# A helical minibinder against a CRM domain

The starting design is a 75-residue helical minibinder that lies across the strands of its target, a CRM domain-containing protein from the DPANN group.

Target sequence: MKTIGQRQLGKNGITTNFIETLKDNFKNYENIRISVLKSAGHEKSKVKEYSREILEKLGKNYTSKVIGFTIIIKKWRKPVR

Starting design: NNEPNFKSEEDRREYRRARRDFYRFASAVAAGGSPGGRHAFIDTFEQTAEEEREYLSDVEYQGLRQGTREVRALL

A model of the two together, with the target as the first chain:
Amino acid sequence: MKTIGQRQLGKNGITTNFIETLKDNFKNYENIRISVLKSAGHEKSKVKEYSREILEKLGKNYTSKVIGFTIIIKKWRKPVR
Amino acid sequence: NNEPNFKSEEDRREYRRARRDFYRFASAVAAGGSPGGRHAFIDTFEQTAEEEREYLSDVEYQGLRQGTREVRALL
Repeated sequence: MKTIGQRQLGKNGITTNFIETLKDNFKNYENIRISVLKSAGHEKSKVKEYSREILEKLGKNYTSKVIGFTIIIKKWRKPVR
Repeated sequence: NNEPNFKSEEDRREYRRARRDFYRFASAVAAGGSPGGRHAFIDTFEQTAEEEREYLSDVEYQGLRQGTREVRALL
């Protein structure tokens, strides 16, 4: 299987705990896929907002790409933005 | 090159945006990763696009697929 981690984003949205757990996941993964559940909002604009907020809270050594209702995030060793 | 004939200017812009956005992201990843990791990462994008197909317009999907082909040509 791929070395890509998997997470879900639900109705509680992007909480402090979500970000802290996500940072912990990046200790073991270089790439993480986040599935945005319908309970978190089923609009493409909302998914893009979530992606921006996550990057803002993770830092400039992370990049993301939104495909449908999935956010793929990659961790870099140095800032890329 | 292989750009589709679009019904409207809005579709053409959406296609070009999707292609360009994916290309920029994926090429940066390809430049920074290991050889095997680069292919696996691009494969993940392709798989995700297929899984999310019902949420993508035909134009956005075509743009994403074209951008993916272009990045693979760099690997």

On binder helix 1, F25 rests against target T63, S64 and K65, while A28 and V29 meet target W76. Helix 2 crosses the target's I4, I67 and I72, makes polar contacts with its R33, and reaches the loop carrying its F69. From helix 3, E60 forms a salt bridge with target K44.

Every structure and every change in binding described here is computed rather than measured. Each variant carries binder mutations and is compared with the template, the best design up to that point.

## Helix 2 across the strands

The first variant, A28W/T44D, replaces an alanine lying against target W76 and a threonine touching target I4 and R33. Predicted affinity falls, and the template stands. The variant cannot be placed reliably on the target, so its contacts offer no way to divide the blame between added bulk and added charge.

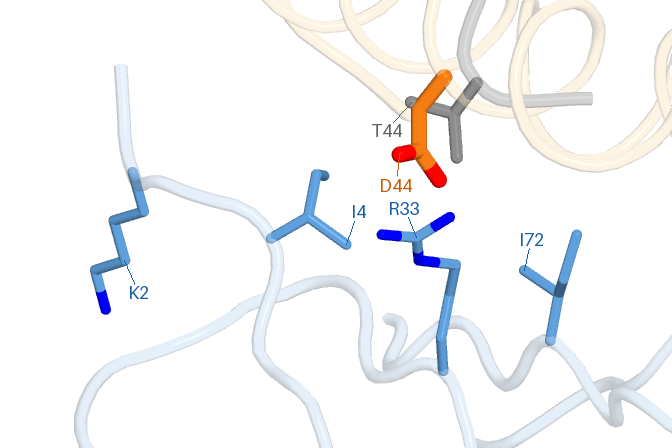
T44D beside target K2, I4, R33 and I72, with the old side chain gray, the new one orange and target residues blue. In every panel, a dashed line is a polar contact in that particular model; only those that persist from model to model count as bonds in the text.

T44Y/F45W/T48D alters the same threonine along with F45, which covers target K65, I67 and I72, and T48, which hydrogen-bonds to target R33 and touches I67, T70 and I72. The modelled interaction gets far weaker, and the variant is dropped. Its placement is again uncertain. Larger rings may crowd the interface, and a carboxylate may be costly beside isoleucines, but neither effect is isolated.

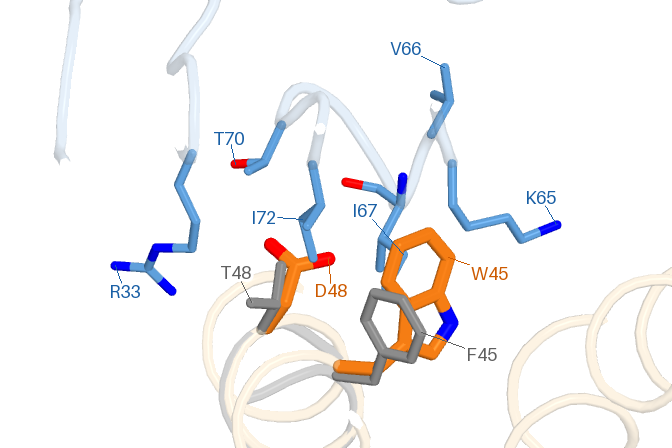
T48D and F45W, overlaid on the template's pose, near target R33, K65, I67, T70 and I72.

In A49I/E52N, the original alanine only grazes target I67, while the glutamate lies along target I67 to T70, hydrogen-bonding to T70 and the F69 backbone. Predicted affinity rises, and both mutations enter the template. I49 now sits against the target's I67, and N52 preserves the hydrogen bonds with a shorter, neutral side chain. Better nonpolar coverage, removal of a partly buried charge, or both could account for the gain.

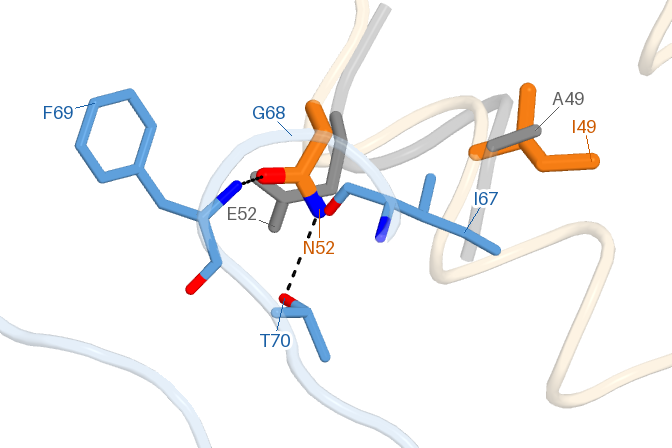
E52N and A49I along target I67, G68, F69 and T70.

G32D/T44M/F45I changes a glycine with no lasting contact, the threonine beside target I4 and R33, and a phenylalanine now resting on target I72. The modelled interaction strengthens, making this the template. D32 lies against target K74 and W76 and forms a salt bridge with the lysine, despite the nearby negative charge of target E30. M44 keeps the threonine's partners and adds target I72, whereas I45 makes little contact and binder F41 leaves target I4. The ion pair and the methionine's reach are both plausible contributors.

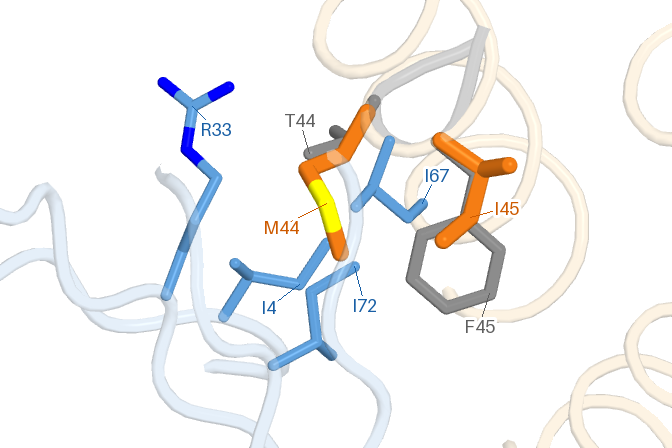
T44M and F45I facing target I4, R33, I67 and I72.

## The surface around target R33

A40D/T48I replaces an alanine at the fringe of target I4 and the threonine that bonds to target R33 while touching I67 and T70. Predicted affinity is about the same, so neither mutation is kept. D40 hydrogen-bonds to target T3. I48 exchanges its hydrogen bond for wider packing that includes target I72, but binder M44 loses that residue, so gains and losses may cancel.

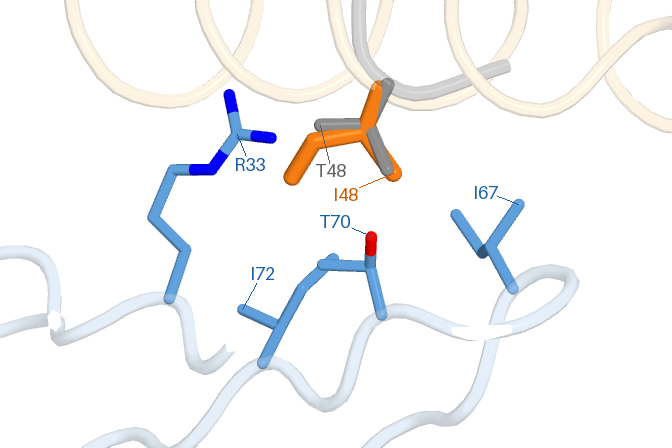
T48I among target R33, I67, T70 and I72.

Q47Y/T48D changes that threonine again, together with a glutamine that only brushes target R33. The modelled interaction weakens, and the template stays. Y47 remains marginal, while D48 forms a salt bridge with target R33 but gives up I67 and T70. The ion pair probably fails to repay the lost packing and the cost of stripping water from aspartate, although the tyrosine's share is unknown.

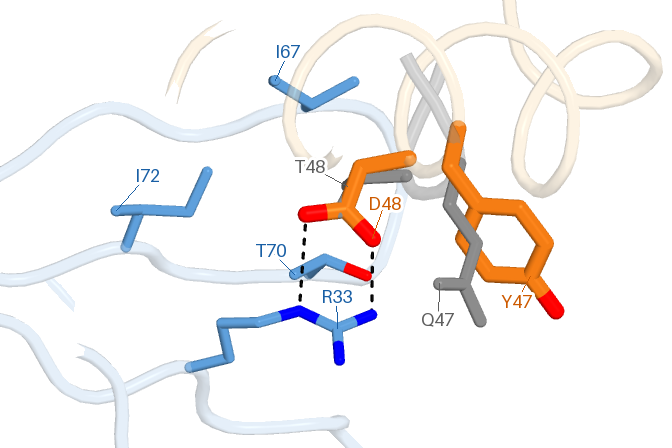
T48D and Q47Y with target R33, I67, T70 and I72.

I49V/E51K/Y55D involves the isoleucine on target I67, a glutamate paired with target R33, and a tyrosine touching target H42 and F69, its backbone bonded to target K44. Predicted affinity holds level, and the variant is set aside. K51 loses the salt bridge, while V49 still reaches target I67. D55 keeps the backbone bond and the F69 contact and pairs with target K38. Either the changes offset one another or each matters little.

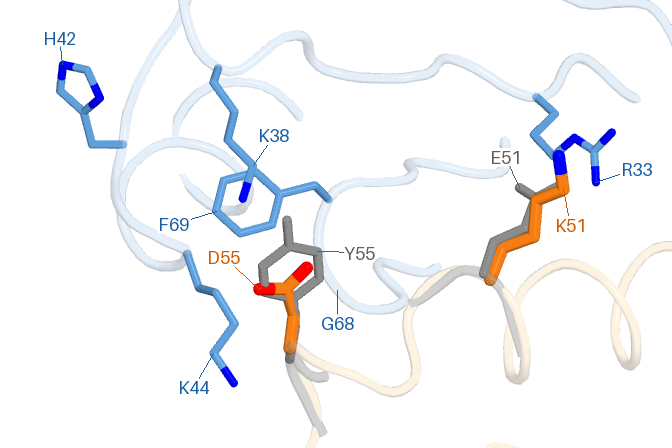
Y55D and E51K near target R33, K38, H42, K44 and F69.

F25D/T48L removes a ring lying over target S64, K65 and I72, as well as the threonine bonded to target R33. Predicted affinity falls steeply, and the template is retained. D25 is left with a salt bridge to target K65, and L48 touches target R33, T70 and I72 without the hydrogen bond or the I67 contact. Since isoleucine is tolerated at position 48, the lost ring is the likelier cause, though leucine's different shape could contribute.

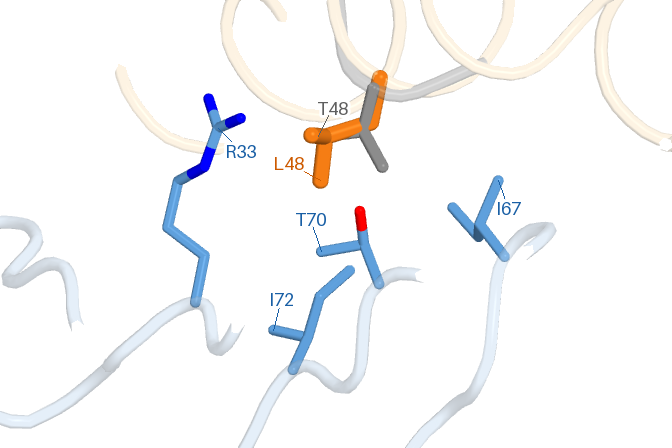
T48L against target R33, I67, T70 and I72.

## Helix 1, the adjoining loop and helix 2

G33M puts a side chain on a binder loop glycine that has no consistent partner. The modelled interaction gets stronger, and the mutation is carried forward. M33 reaches target T3 and E30. Elsewhere, binder F22 gains target I67, while F25 and A28 loosen from target I72 and W76, respectively. The benefit may come from the newly covered surface or from this resettling of helix 1.

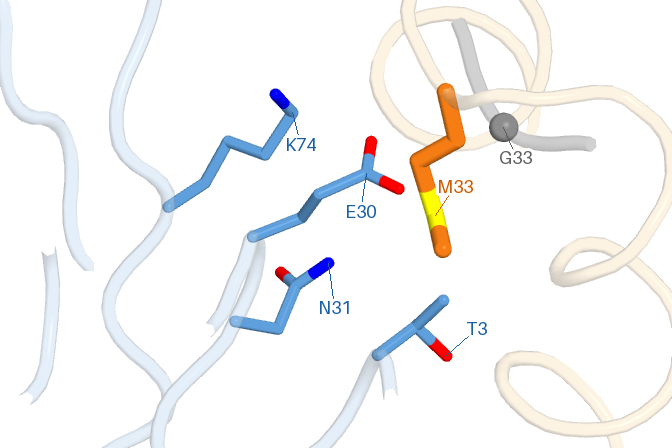
G33M near target T3, E30, N31 and K74.

T48I/I49L changes neighbours that both touch target I67, the threonine also bonding to target R33. There is no appreciable change in predicted affinity, and neither is adopted. I48 again spreads over target R33, I67, T70 and I72, while L49 scarcely reaches I67. Packing by a beta-branched side chain seems able to stand in for the threonine's hydrogen bond.

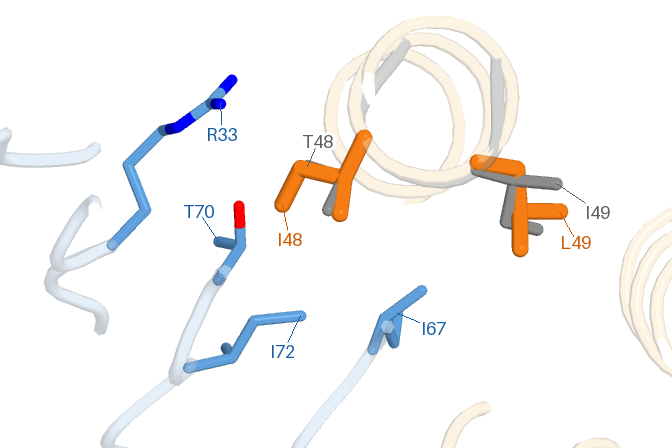
T48I and I49L opposite target R33, I67, T70 and I72.

G37D replaces a helix 2 glycine in faint contact with target T3. The modelled interaction is essentially unchanged, so the template keeps glycine. The aspartate only skims target M1 and K2, and presumably stays mostly in water.

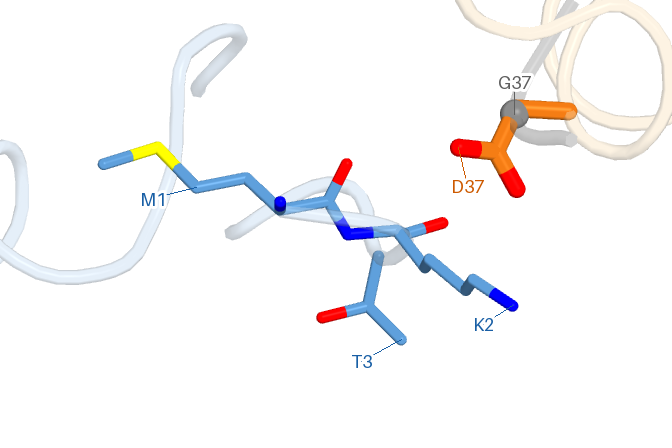
G37D beside target M1, K2 and T3.

A28I enlarges an alanine that, in this template, just brushes target W76. Predicted affinity falls, and alanine stays. I28 does make fuller contact with the tryptophan, so the contacts alone do not explain the loss. A larger residue may hinder the seating of helix 1, which would also fit the earlier variant containing A28W.

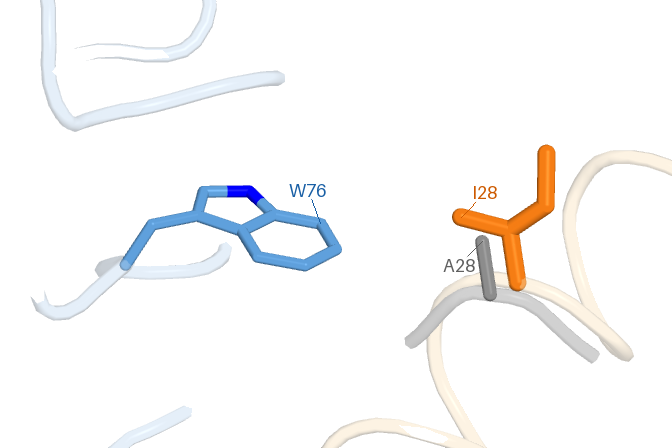
A28I next to target W76.

F22M/G37D combines the replacement of a phenylalanine on target K65 and I67 with the same glycine mutation near target T3. Predicted affinity rises, and both join the template. M22 keeps the ring's partners, and D37 settles against target T3. Binder F25 regains target S64 and I72, and A28 returns to target W76. Because G37D alone is neutral, F22M appears responsible, by itself or in concert with it, perhaps because a flexible chain lets helix 1 sit closer.

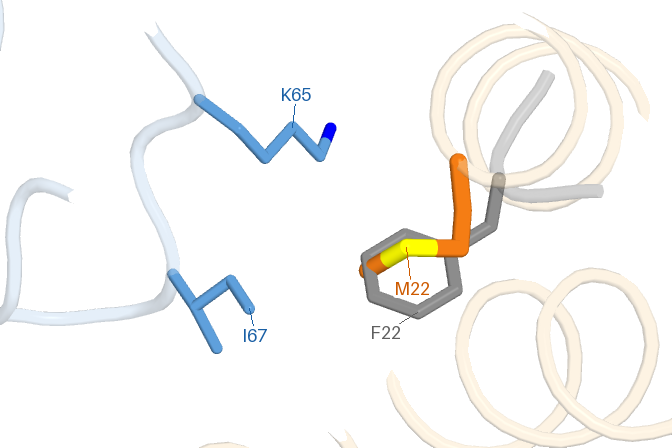
F22M over target K65 and I67.

## The target's F69 loop and the charged rim

In D21E/E51D/Y55W, the original aspartate hardly reaches target K65, the glutamate pairs with target R33, and the tyrosine meets target F69 and K44. The modelled interaction stays about as strong, and the template is unchanged. E21 forms a salt bridge with target K65, D51 maintains the one with R33, and W55 adds target K38 and H42. These extra contacts may be too exposed to count for much.

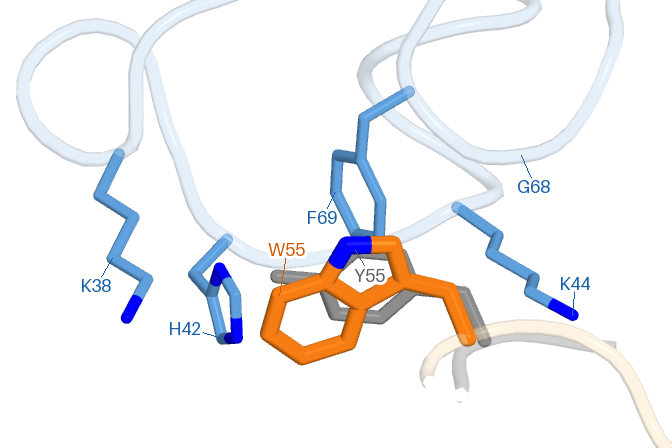
Y55W among target K38, H42, K44, G68 and F69.

I49V, now on its own, trims the isoleucine resting on target I67. Predicted affinity is steady, and isoleucine remains. Valine holds the same contact, suggesting that the extra carbon is dispensable.

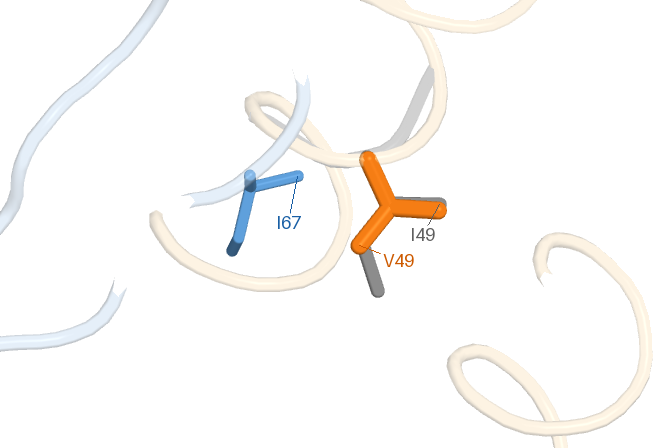
I49V against target I67.

D21E/M33K/N52H changes the aspartate near target K65, a methionine now lightly touching target T3 and N31, and the asparagine that hydrogen-bonds to target T70 and the backbone of I67 and F69. The modelled interaction gets weaker, and the variant is discarded. E21 again pairs with target K65, and K33 bonds to target N31. H52 keeps the bond to target T70 but loses those to the backbone. That loss is a likely cause, though it cannot be separated from removal of the methionine.

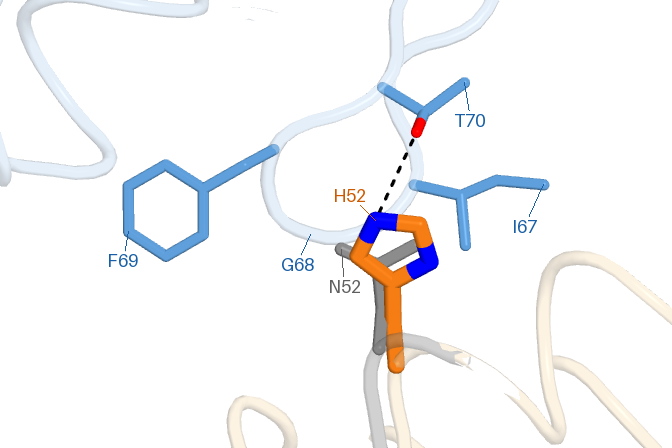
N52H at target I67, G68, F69 and T70.

E51K alone reverses the charge of the glutamate paired with target R33. Predicted affinity hardly moves, and the template keeps glutamate. K51 only grazes target S35, binder Y55 gains a hydrogen bond to target K38, and binder D32 loses a salt bridge with target R77. The pairing with R33 apparently contributes little on balance.

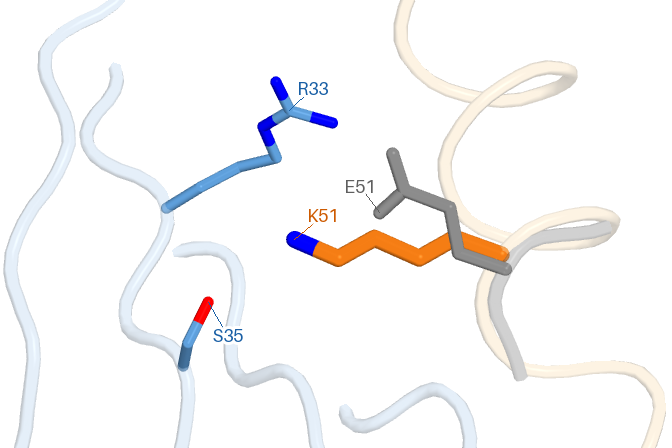
E51K near target R33 and S35.

## The whole interface

The best design carries F22M/G32D/G33M/G37D/T44M/F45I/A49I/E52N. Its predicted affinity is far above that of the starting design, and its interface is modelled with confidence.

Final design: NNEPNFKSEEDRREYRRARRDMYRFASAVAADMSPGDRHAFIDMIEQTIEENREYLSDVEYQGLRQGTREVRALL

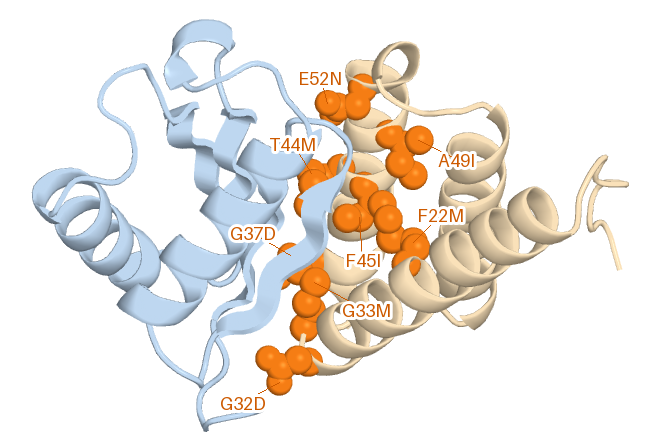
The final complex, with the target pale blue, the binder pale orange and side chains that differ from the start as orange spheres.

The predictions favor a binder that covers the target's strands with well-fitted, largely nonpolar side chains: flexible methionines at binder positions 22 and 44, a phenylalanine at 25, threonine or isoleucine at 48, and isoleucine or valine at 49. Around this centre, they favor an asparagine at 52 that bonds to the target backbone, a small alanine at 28 opposite target W76, an aspartate at 32 near target K74 and R77, and a methionine at loop position 33. Several of these preferences rest on combined mutations and remain tentative.

The predictions disfavor bulk at binder position 28 and, less certainly, histidine at 52 or aspartate at 25, 44 or 48. Binder positions 51 and 55 tolerate quite different side chains. Salt bridges at 21 and 51 seem to add little to predicted affinity, and variants that trade central packing for a salt bridge fare worse.